# Substitutions in a nanobody against a bacterial SnoaL-like domain-containing protein

Target sequence: MTDNNKAILEKANAAIAKGDLDGFLAFCSDDTEWTYVGDITLTGKEAVRRYLETTNSEPPNFTVTNLIAEGDFLTALGDIIMKDKDGQPVRYAYCDVWRLRDGKLAELKAFVIKTNADD

Starting nanobody: DVQLVESGGGLVQAGGSLRLSCAASGFTLDVYVTYWGRQAPGKGREWVSGIKRKSDKTYYASSVKGRFTISRDNAKNTLYLQMNNLKPEDTALYYCATLEGDGWYAAGIRSYWGQGTQVTVSS

In silico complex, binder last:
């Protein structure tokens, strides 16, 4: 069961790594709720889809260093490269805390911290 | 310095309309992703609508689609939210925001927010 939850996120990540946003969202519940901690909450799959279409110009460049599963929760730790206002790549560490419900990604709390502008 | 100043909030009856404005300074609105968020009492700040950088493409949360229209006037460096057919559940402090970057976690990295403008919809 916990291994199944890890596999769900791994499959979703494989889709988005190729730029397949709909493929990622297929693993999300319709009422999925994403909180970028300290910033904003996206309520529902359509809000998530529209927000990401607004902010995302290319497939994410990320790695997963650890997956930690317990009960309905799944935490993914890793690094991601995103672009700043001038288009320069900037490295961030992330910690995504997912809650799954009925085999779907139902809730996300994302913690994202800039690690070094030059890396 | 990046500054965002929201205005246009107020008290309105259900079914009514309001137009919010967000005056920006210290940057040009169309080079950043900009959006409206709202925070109802006792809740976190919820994304409402956004407009894509260097684009006319606009996006809406399901709860407001068909009722709210986001627009941007680049000559005035101002973002707008036209809110029609207002409902009591639209009562919130409304903020405009701009994103520092582009990517999967852009909002979670660094957003610049204004002070907010209160919208209260009475039944």
């Amino acid at each position: 069961m916990t291994d199944n939850n890890k596999a769900i996120l791994e499959k979703a990540n494989a889709a988005i790594a190729k730029g397949d946003l709909d493929g990622f969202l297929a693993f999300c519940s319709d009422d999925t709720e994403w909180t970028y901690v300290g910033d904003i909450t996206l309520t529902g799959k359509e809000a998530v889809r529209r927000y990401l279409e607004t902010t995302n110009s290319e497939p994410p460049n990320f790695t997963v260093t650890n997956l930690i599963a317990e009960g309905d929760f799944l935490t993914a730790l890793g690094d991601i490269i995103m672009k700043d206002k001038d288009g320069q790549p900037v490295r961030y560490a992330y910690c995504d805390v997912w809650r799954l419900r009925d085999g779907k990604l139902a809730e996300l709390k994302a913690f994202v911290i800039k690690t070094n502008a030059d890396d | 310095d990046v500054q965002l100043v929201e205005s246009g909030g107020g008290l309105v009856q259900a079914g009514g309309s309001l137009r919010l404005s967000c005056a920006a300074s210290g940057f040009t609105l169309d080079v950043y992703v900009t959006y409206w968020g709202r925070q109802a009492p006792g809740k976190g700040r919820e994304w409402v609508s956004g407009i894509k950088r260097k684009s006319d493409k606009t996006y809406y949360a399901s709860s407001v689609k068909g009722r709210f229209t986001i627009s941007r006037d680049n000559a005035k460096n101002t973002l707008y939210l036209q809110m029609n057919n207002l409902k009591p559940e639209d009562t919130a402090l409304y903020y405009c925001a701009t994103l520092e970057g582009d990517g999967w976690y852009a909002a979670g990295i660094r957003s610049y927010w204004g002070q907010g403008t209160q919208v209260t919809v009475s039944s």

The site on this SnoaL-like protein combines helical residues (Ile16, Leu21, Arg50 to Thr55), strands (Tyr36, Asp39 to Thr43, Ile80, Met82, Tyr92, Val112) and loops (Asn56, Ser57, Pro60, Lys85).

The structures and binding changes described here are computed predictions, not experimental observations. Each step modifies the parent sequence, meaning the best design so far. Numbering is sequential along each chain. Substituted residues are always the nanobody's, and the partners they touch are the target's.

## Step 1: E100D + A107G

In CDR3, Glu100 makes a backbone hydrogen bond with target Lys85, and Ala107 rests against Tyr36. The variant is expected to be a stronger binder and becomes the parent sequence. Asp100 lies against Lys85 and bonds to its backbone, as does nanobody Arg53, while the Gly107 backbone bonds to Tyr51. Smaller residues may let the loop settle closer, though either substitution could be responsible.

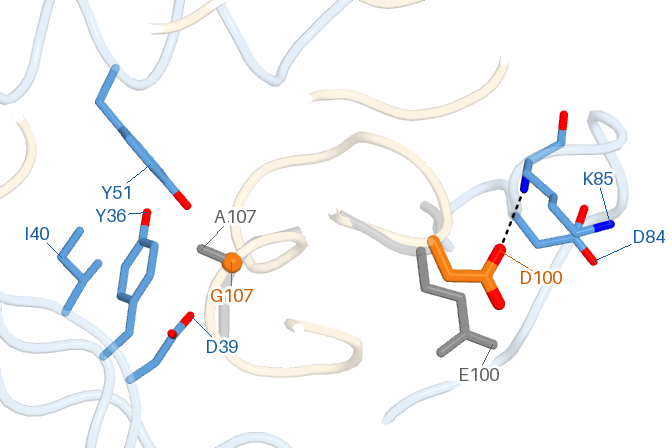
E100D + A107G near target Tyr36, Tyr51 and Lys85, with old side chains gray, new ones orange and target residues blue. Here and below, any dashes link polar atoms that lie close in one sampled model; the text counts only contacts that most of the models share.

## Step 2: A106I + G107N

Ala106 grazes target Met82, and Gly107 bonds to Tyr51. The calculation strongly disfavors this pair. Asn107 reaches Ile80, but Ile106 finds no steady partner, and hydrogen bonds to target Tyr51, Thr55, Asn56 and Lys85 are lost. The added bulk probably displaces the loop.

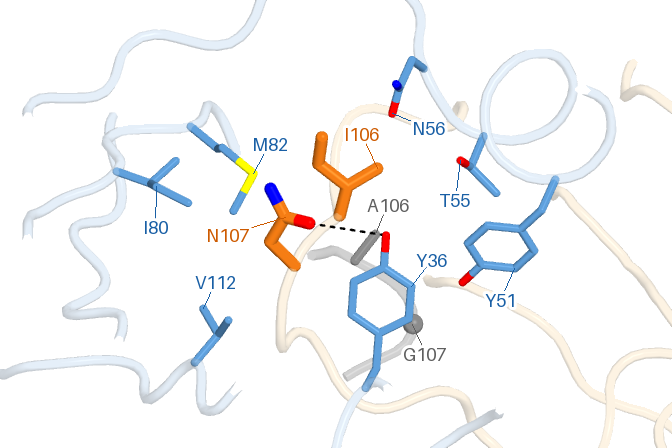
A106I + G107N among target Tyr51, Ile80 and Met82.

## Step 3: G101S + Y105G

Gly101 brushes target Lys83 to Lys85. Tyr105 sits among Ile80, Met82, Tyr94, Ala110 and Val112 and hydrogen-bonds to Asp96. A weaker binder is expected. Both new residues make only glancing contact, and nanobody Trp104 loses target Leu21 and Trp34, suggesting that little here compensates for the missing ring.

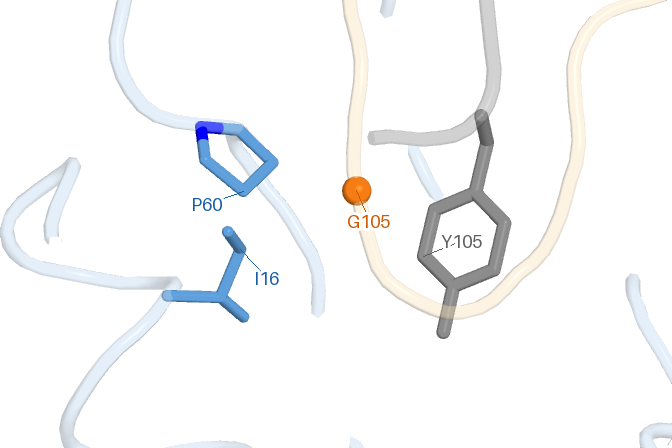
Y105G with target Ile16 and Pro60, the old binder overlaid on the new pose.

## Step 4: L99Y + D102R

Leu99 lightly touches target Tyr51 and Thr55, while Asp102 contacts Thr55 and bonds to Ser57 and Lys83. This variant is disfavored by the calculation. Tyr99 has no stable contact, and Arg102 keeps only the backbone bond to Lys83. A short side chain may suit Ser57 better.

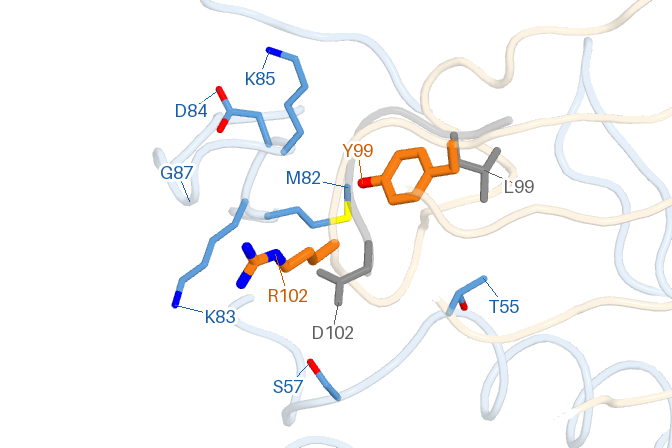
L99Y + D102R near target Thr55, Ser57 and Lys83.

## Step 5: G101T + S111E

Gly101 skims target Lys83 to Lys85, and Ser111 hydrogen-bonds to Asp39. The result is expected to be a weaker binder. Thr101 gains Tyr92, but neither Glu111 nor nanobody Trp113 now bonds to Asp39. Replacing a hydroxyl with a carboxylate beside an aspartate plausibly causes repulsion.

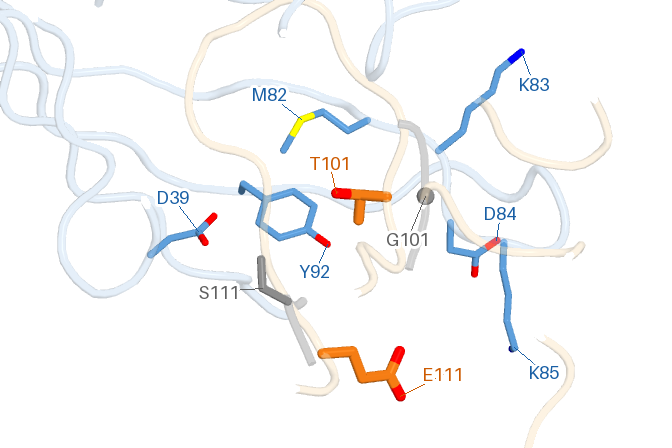
G101T + S111E with target Asp39, Lys85 and Tyr92.

## Step 6: R53W + R110K + S111A

Arg53 in CDR2 bonds to the target Lys85 backbone, Arg110 has no steady partner, and Ser111 bonds to Asp39. The calculation disfavors the combination. Trp53 still leans on Lys85, Lys110 stays free, and Ala111 only grazes Asp39. The lost hydrogen bonds are the likely cost.

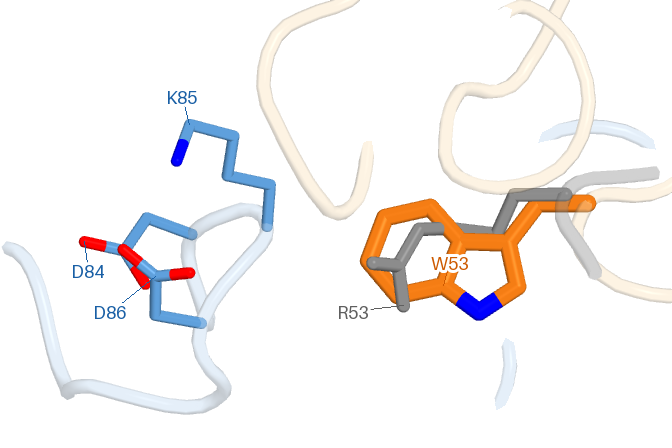
R53W beside target Asp84, Lys85 and Asp86.

## Step 7: G101R + W104L + Y105F

Gly101 makes little contact, whereas Trp104 nestles among target Ile16, Leu21, Trp34, Leu52, Pro60 and Ile80, and Tyr105 reaches Asp96. This design is expected to bind more weakly. Arg101 meets Met82, but neither Leu104 nor Phe105 holds a contact, so lost hydrophobic burial probably dominates.

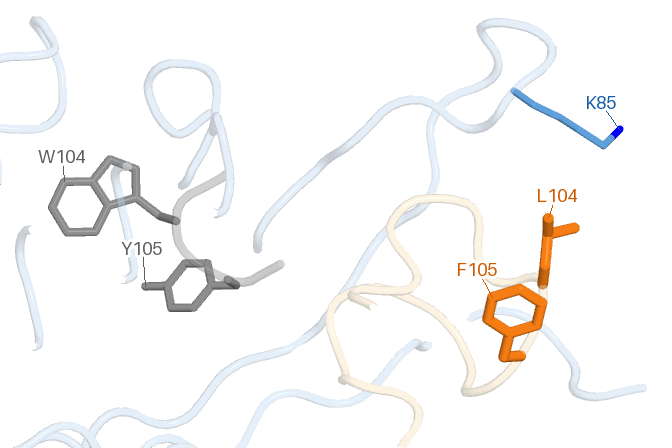
W104L + Y105F with target Lys85, the old binder overlaid on the new pose.

## Step 8: D102S + Y105G

Asp102 bonds to target Ser57 and Lys83, and Tyr105 fills the space by Ile80 and Asp96. The pair is disfavored by the calculation. Ser102 retains only the Lys83 backbone bond, Gly105 hardly touches anything, and nanobody Lys52 and Gly103 lose bonds to the target backbone. The loop seems less securely seated.

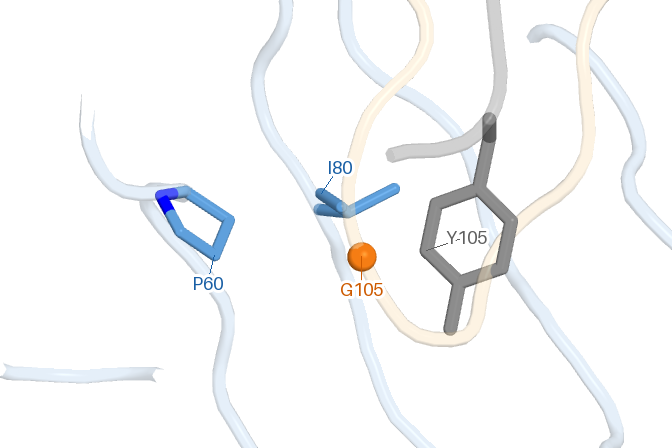
Y105G with target Pro60 and Ile80, the old binder overlaid on the new pose.

## Step 9: V31N + S55T

Val31 in CDR1 grazes target Lys85, and Ser55 in CDR2 has no steady partner. The calculation favors this variant, and both substitutions carry forward. The new residues are just as peripheral. Nanobody Gly103 gains a hydrogen bond to target Thr55, but the contacts do not clearly explain the improvement.

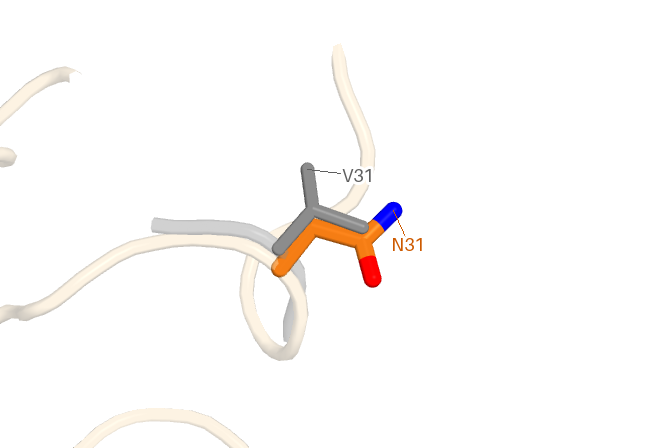
V31N, with no target residue close enough to draw.

## Step 10: Y35L + Y105G + I109P

Tyr35 in CDR1 lies against target Ile40 and Tyr51, Tyr105 spans Ile80, Met82 and Asp96, and Ile109 touches Tyr92. Expected to be a stronger binder, this becomes the parent sequence.

Leu35 keeps Tyr51, Gly105 makes only light contacts, and Pro109 touches both Tyr92 and Val112. The backbone of nanobody Gly108 gains a bond to target Asp39. Since Y105G also appears in two disfavored variants, context seems to matter: proline may stabilize a loop shape that can do without the tyrosine. No single substitution can take the credit.

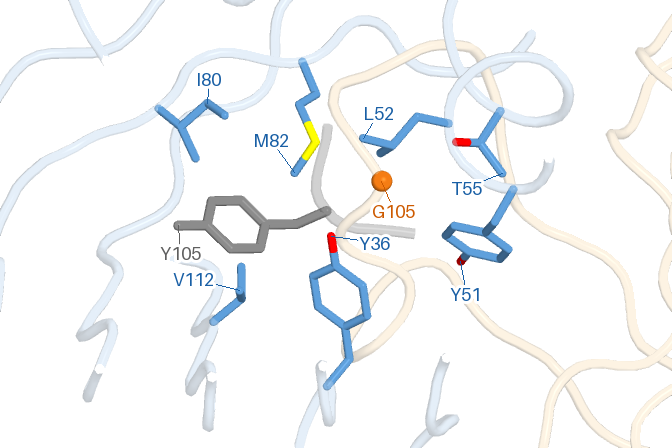
Y105G among target Tyr36, Tyr51, Leu52 and Ile80.

## Step 11: K52L + W104I

Lys52 in CDR2 bonds to the target Asn56 backbone, and Trp104 contacts Ile16, Leu21, Leu52, Asn56 and Pro60. A much weaker binder is expected. The pose shifts, Leu52 of the nanobody rests on target Thr54, and Ile104 has no lasting contact. Isoleucine probably cannot fill the indole's pocket, and a leucine side chain cannot donate lysine's hydrogen bond.

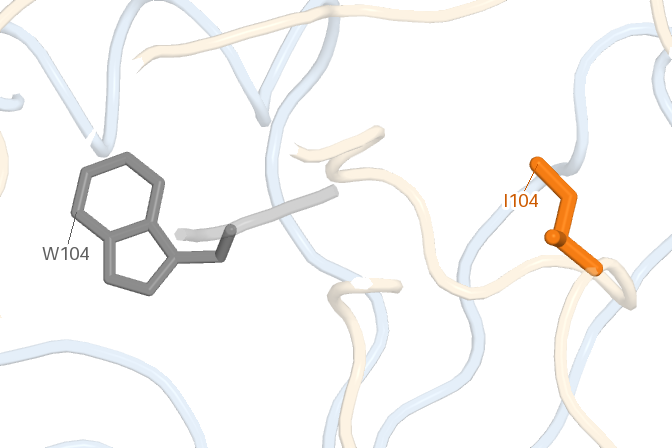
W104I, the old binder overlaid on the new pose, with no target residue close enough to draw.

## Step 12: K52S + G107Y

Lys52 bonds to target Asn56, while Gly107 now only brushes Asp39 and Tyr51. The calculation disfavors the change. Ser52 touches Thr54 and Tyr107 reaches Ile80 and Tyr94, but nanobody Gly108 and Pro109 let go of target Asp39 and Val112, respectively. The ring appears to fit at its neighbors' expense.

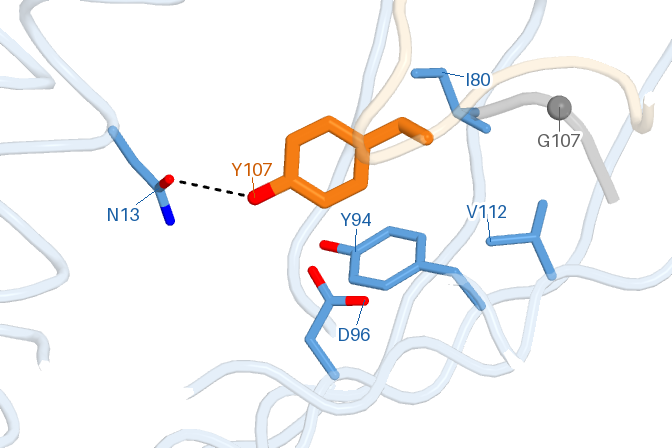
G107Y near target Ile80 and Tyr94, the old binder overlaid on the new pose.

## Step 13: Y59L + W104L + A106F

Tyr59 in CDR2 lies along target Arg50, Glu53 and Thr54, Trp104 occupies its pocket, and Ala106 now fits against Tyr36, Met82 and Val112. This set is strongly disfavored by the calculation. Leu59 keeps the same partners, but Leu104 misses Leu21, and Phe106 trades alanine's contacts for Ile80. Poorer fit in CDR3 is the likelier cause.

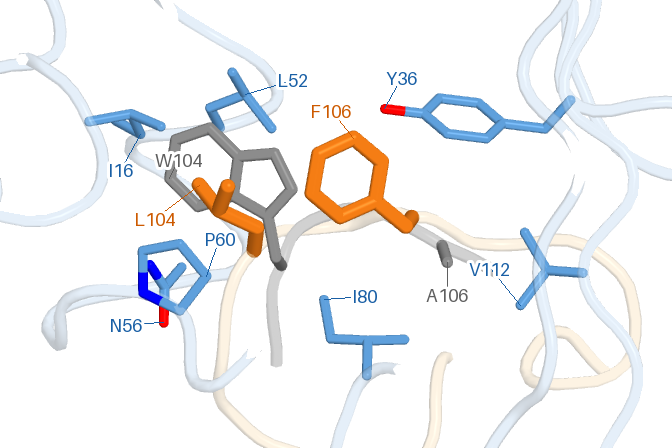
W104L + A106F among target Ile16, Tyr36, Leu52 and Ile80.

## Step 14: K52Q + D100Y

Lys52 bonds to target Asn56, and Asp100 holds Asp84 and Lys85. The variant is expected to be a far weaker binder. Gln52 bonds to the Glu53 and Asn56 backbones, but Tyr100 loses Lys85. Nanobody Gly103 also loses its bond to target Thr55, and nanobody Asp102 approaches the like charge of target Glu58. These costs probably outweigh glutamine's contacts.

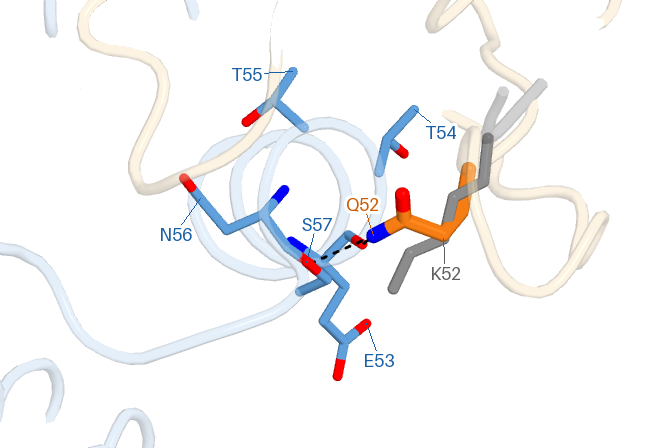
K52Q beside target Glu53, Thr54 and Asn56.

## Step 15: L35Y + P109R

Leu35 touches target Tyr51, and Pro109 sits against Tyr92 and Val112. The calculation disfavors this pair. Tyr35 contacts Ile40 instead, and Arg109 finds no steady partner. That fits a useful packing role for proline, although the restored tyrosine may contribute.

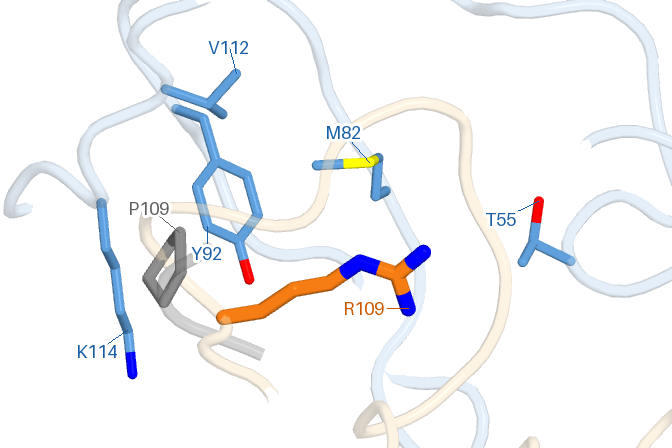
P109R near target Tyr92, Val112 and Lys114.

## Step 16: G101L + A106Y

Gly101 skims target Lys83 to Lys85, and Ala106 contacts Tyr36, Met82 and Val112. Weaker binding is expected. Leu101 gains Met82, Asp84, Val90 and Tyr92, while Tyr106 reaches Phe24 and Trp34 and bonds to Asn13. However, nanobody Gly103 and Gly108 lose their bonds to target Thr55 and Asp39, suggesting that the extra packing pulls the loop out of place.

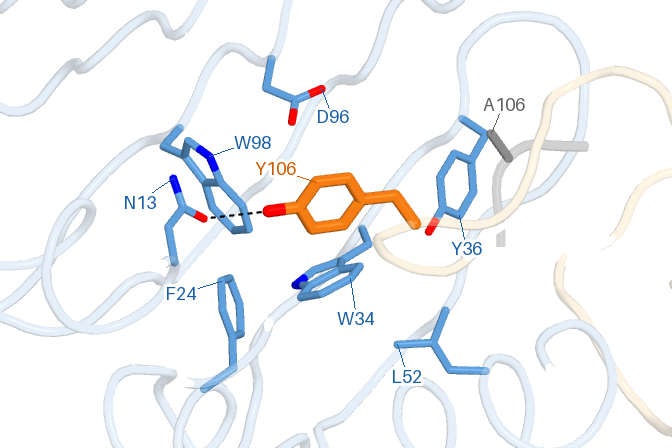
A106Y near target Asn13, Phe24 and Trp34, the old binder overlaid on the new pose.

## The resulting design

The best design comes from step 10 and carries V31N + Y35L + S55T + E100D + Y105G + A107G + I109P. It is expected to be a much stronger binder than the start, and its interface is predicted with confidence.

Final sequence: DVQLVESGGGLVQAGGSLRLSCAASGFTLDNYVTLWGRQAPGKGREWVSGIKRKTDKTYYASSVKGRFTISRDNAKNTLYLQMNNLKPEDTALYYCATLDGDGWGAGGPRSYWGQGTQVTVSS

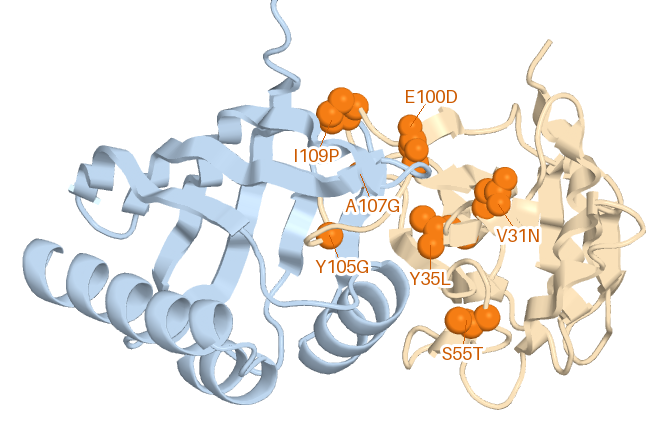
The final complex, with the target pale blue, the nanobody pale orange and side chains that differ from the start as orange spheres.

## What this target wants from a binder

Because substitutions come in groups, preferences at single positions are inferences. The predictions favor a large aromatic anchor, nanobody Trp104, in the pocket formed by target Ile16, Leu21, Leu52 and Pro60. Compact residues follow it: Ala106, Gly107, and Pro109 against target Tyr92 and Val112. Gly105 is favored only in the company of Leu35 and Pro109.

Around that anchor, the favored design places hydrogen-bonding groups: nanobody Lys52 at target Asn56, a short Asp100 at Lys85, and the donors Ser111 and Trp113 at Asp39. Nanobody Trp47 and Tyr59 cover the helix around target Arg50, while framework Arg45 and Trp47 pair with the backbone of target Thr41.

The predictions argue against aliphatic replacements for Trp104, bulk at nanobody positions 101, 106 and 107, and an acid facing target Asp39. Every variant that loses the backbone-to-backbone bond between nanobody Gly103 and target Thr55 is disfavored, even when it gains side-chain contacts elsewhere.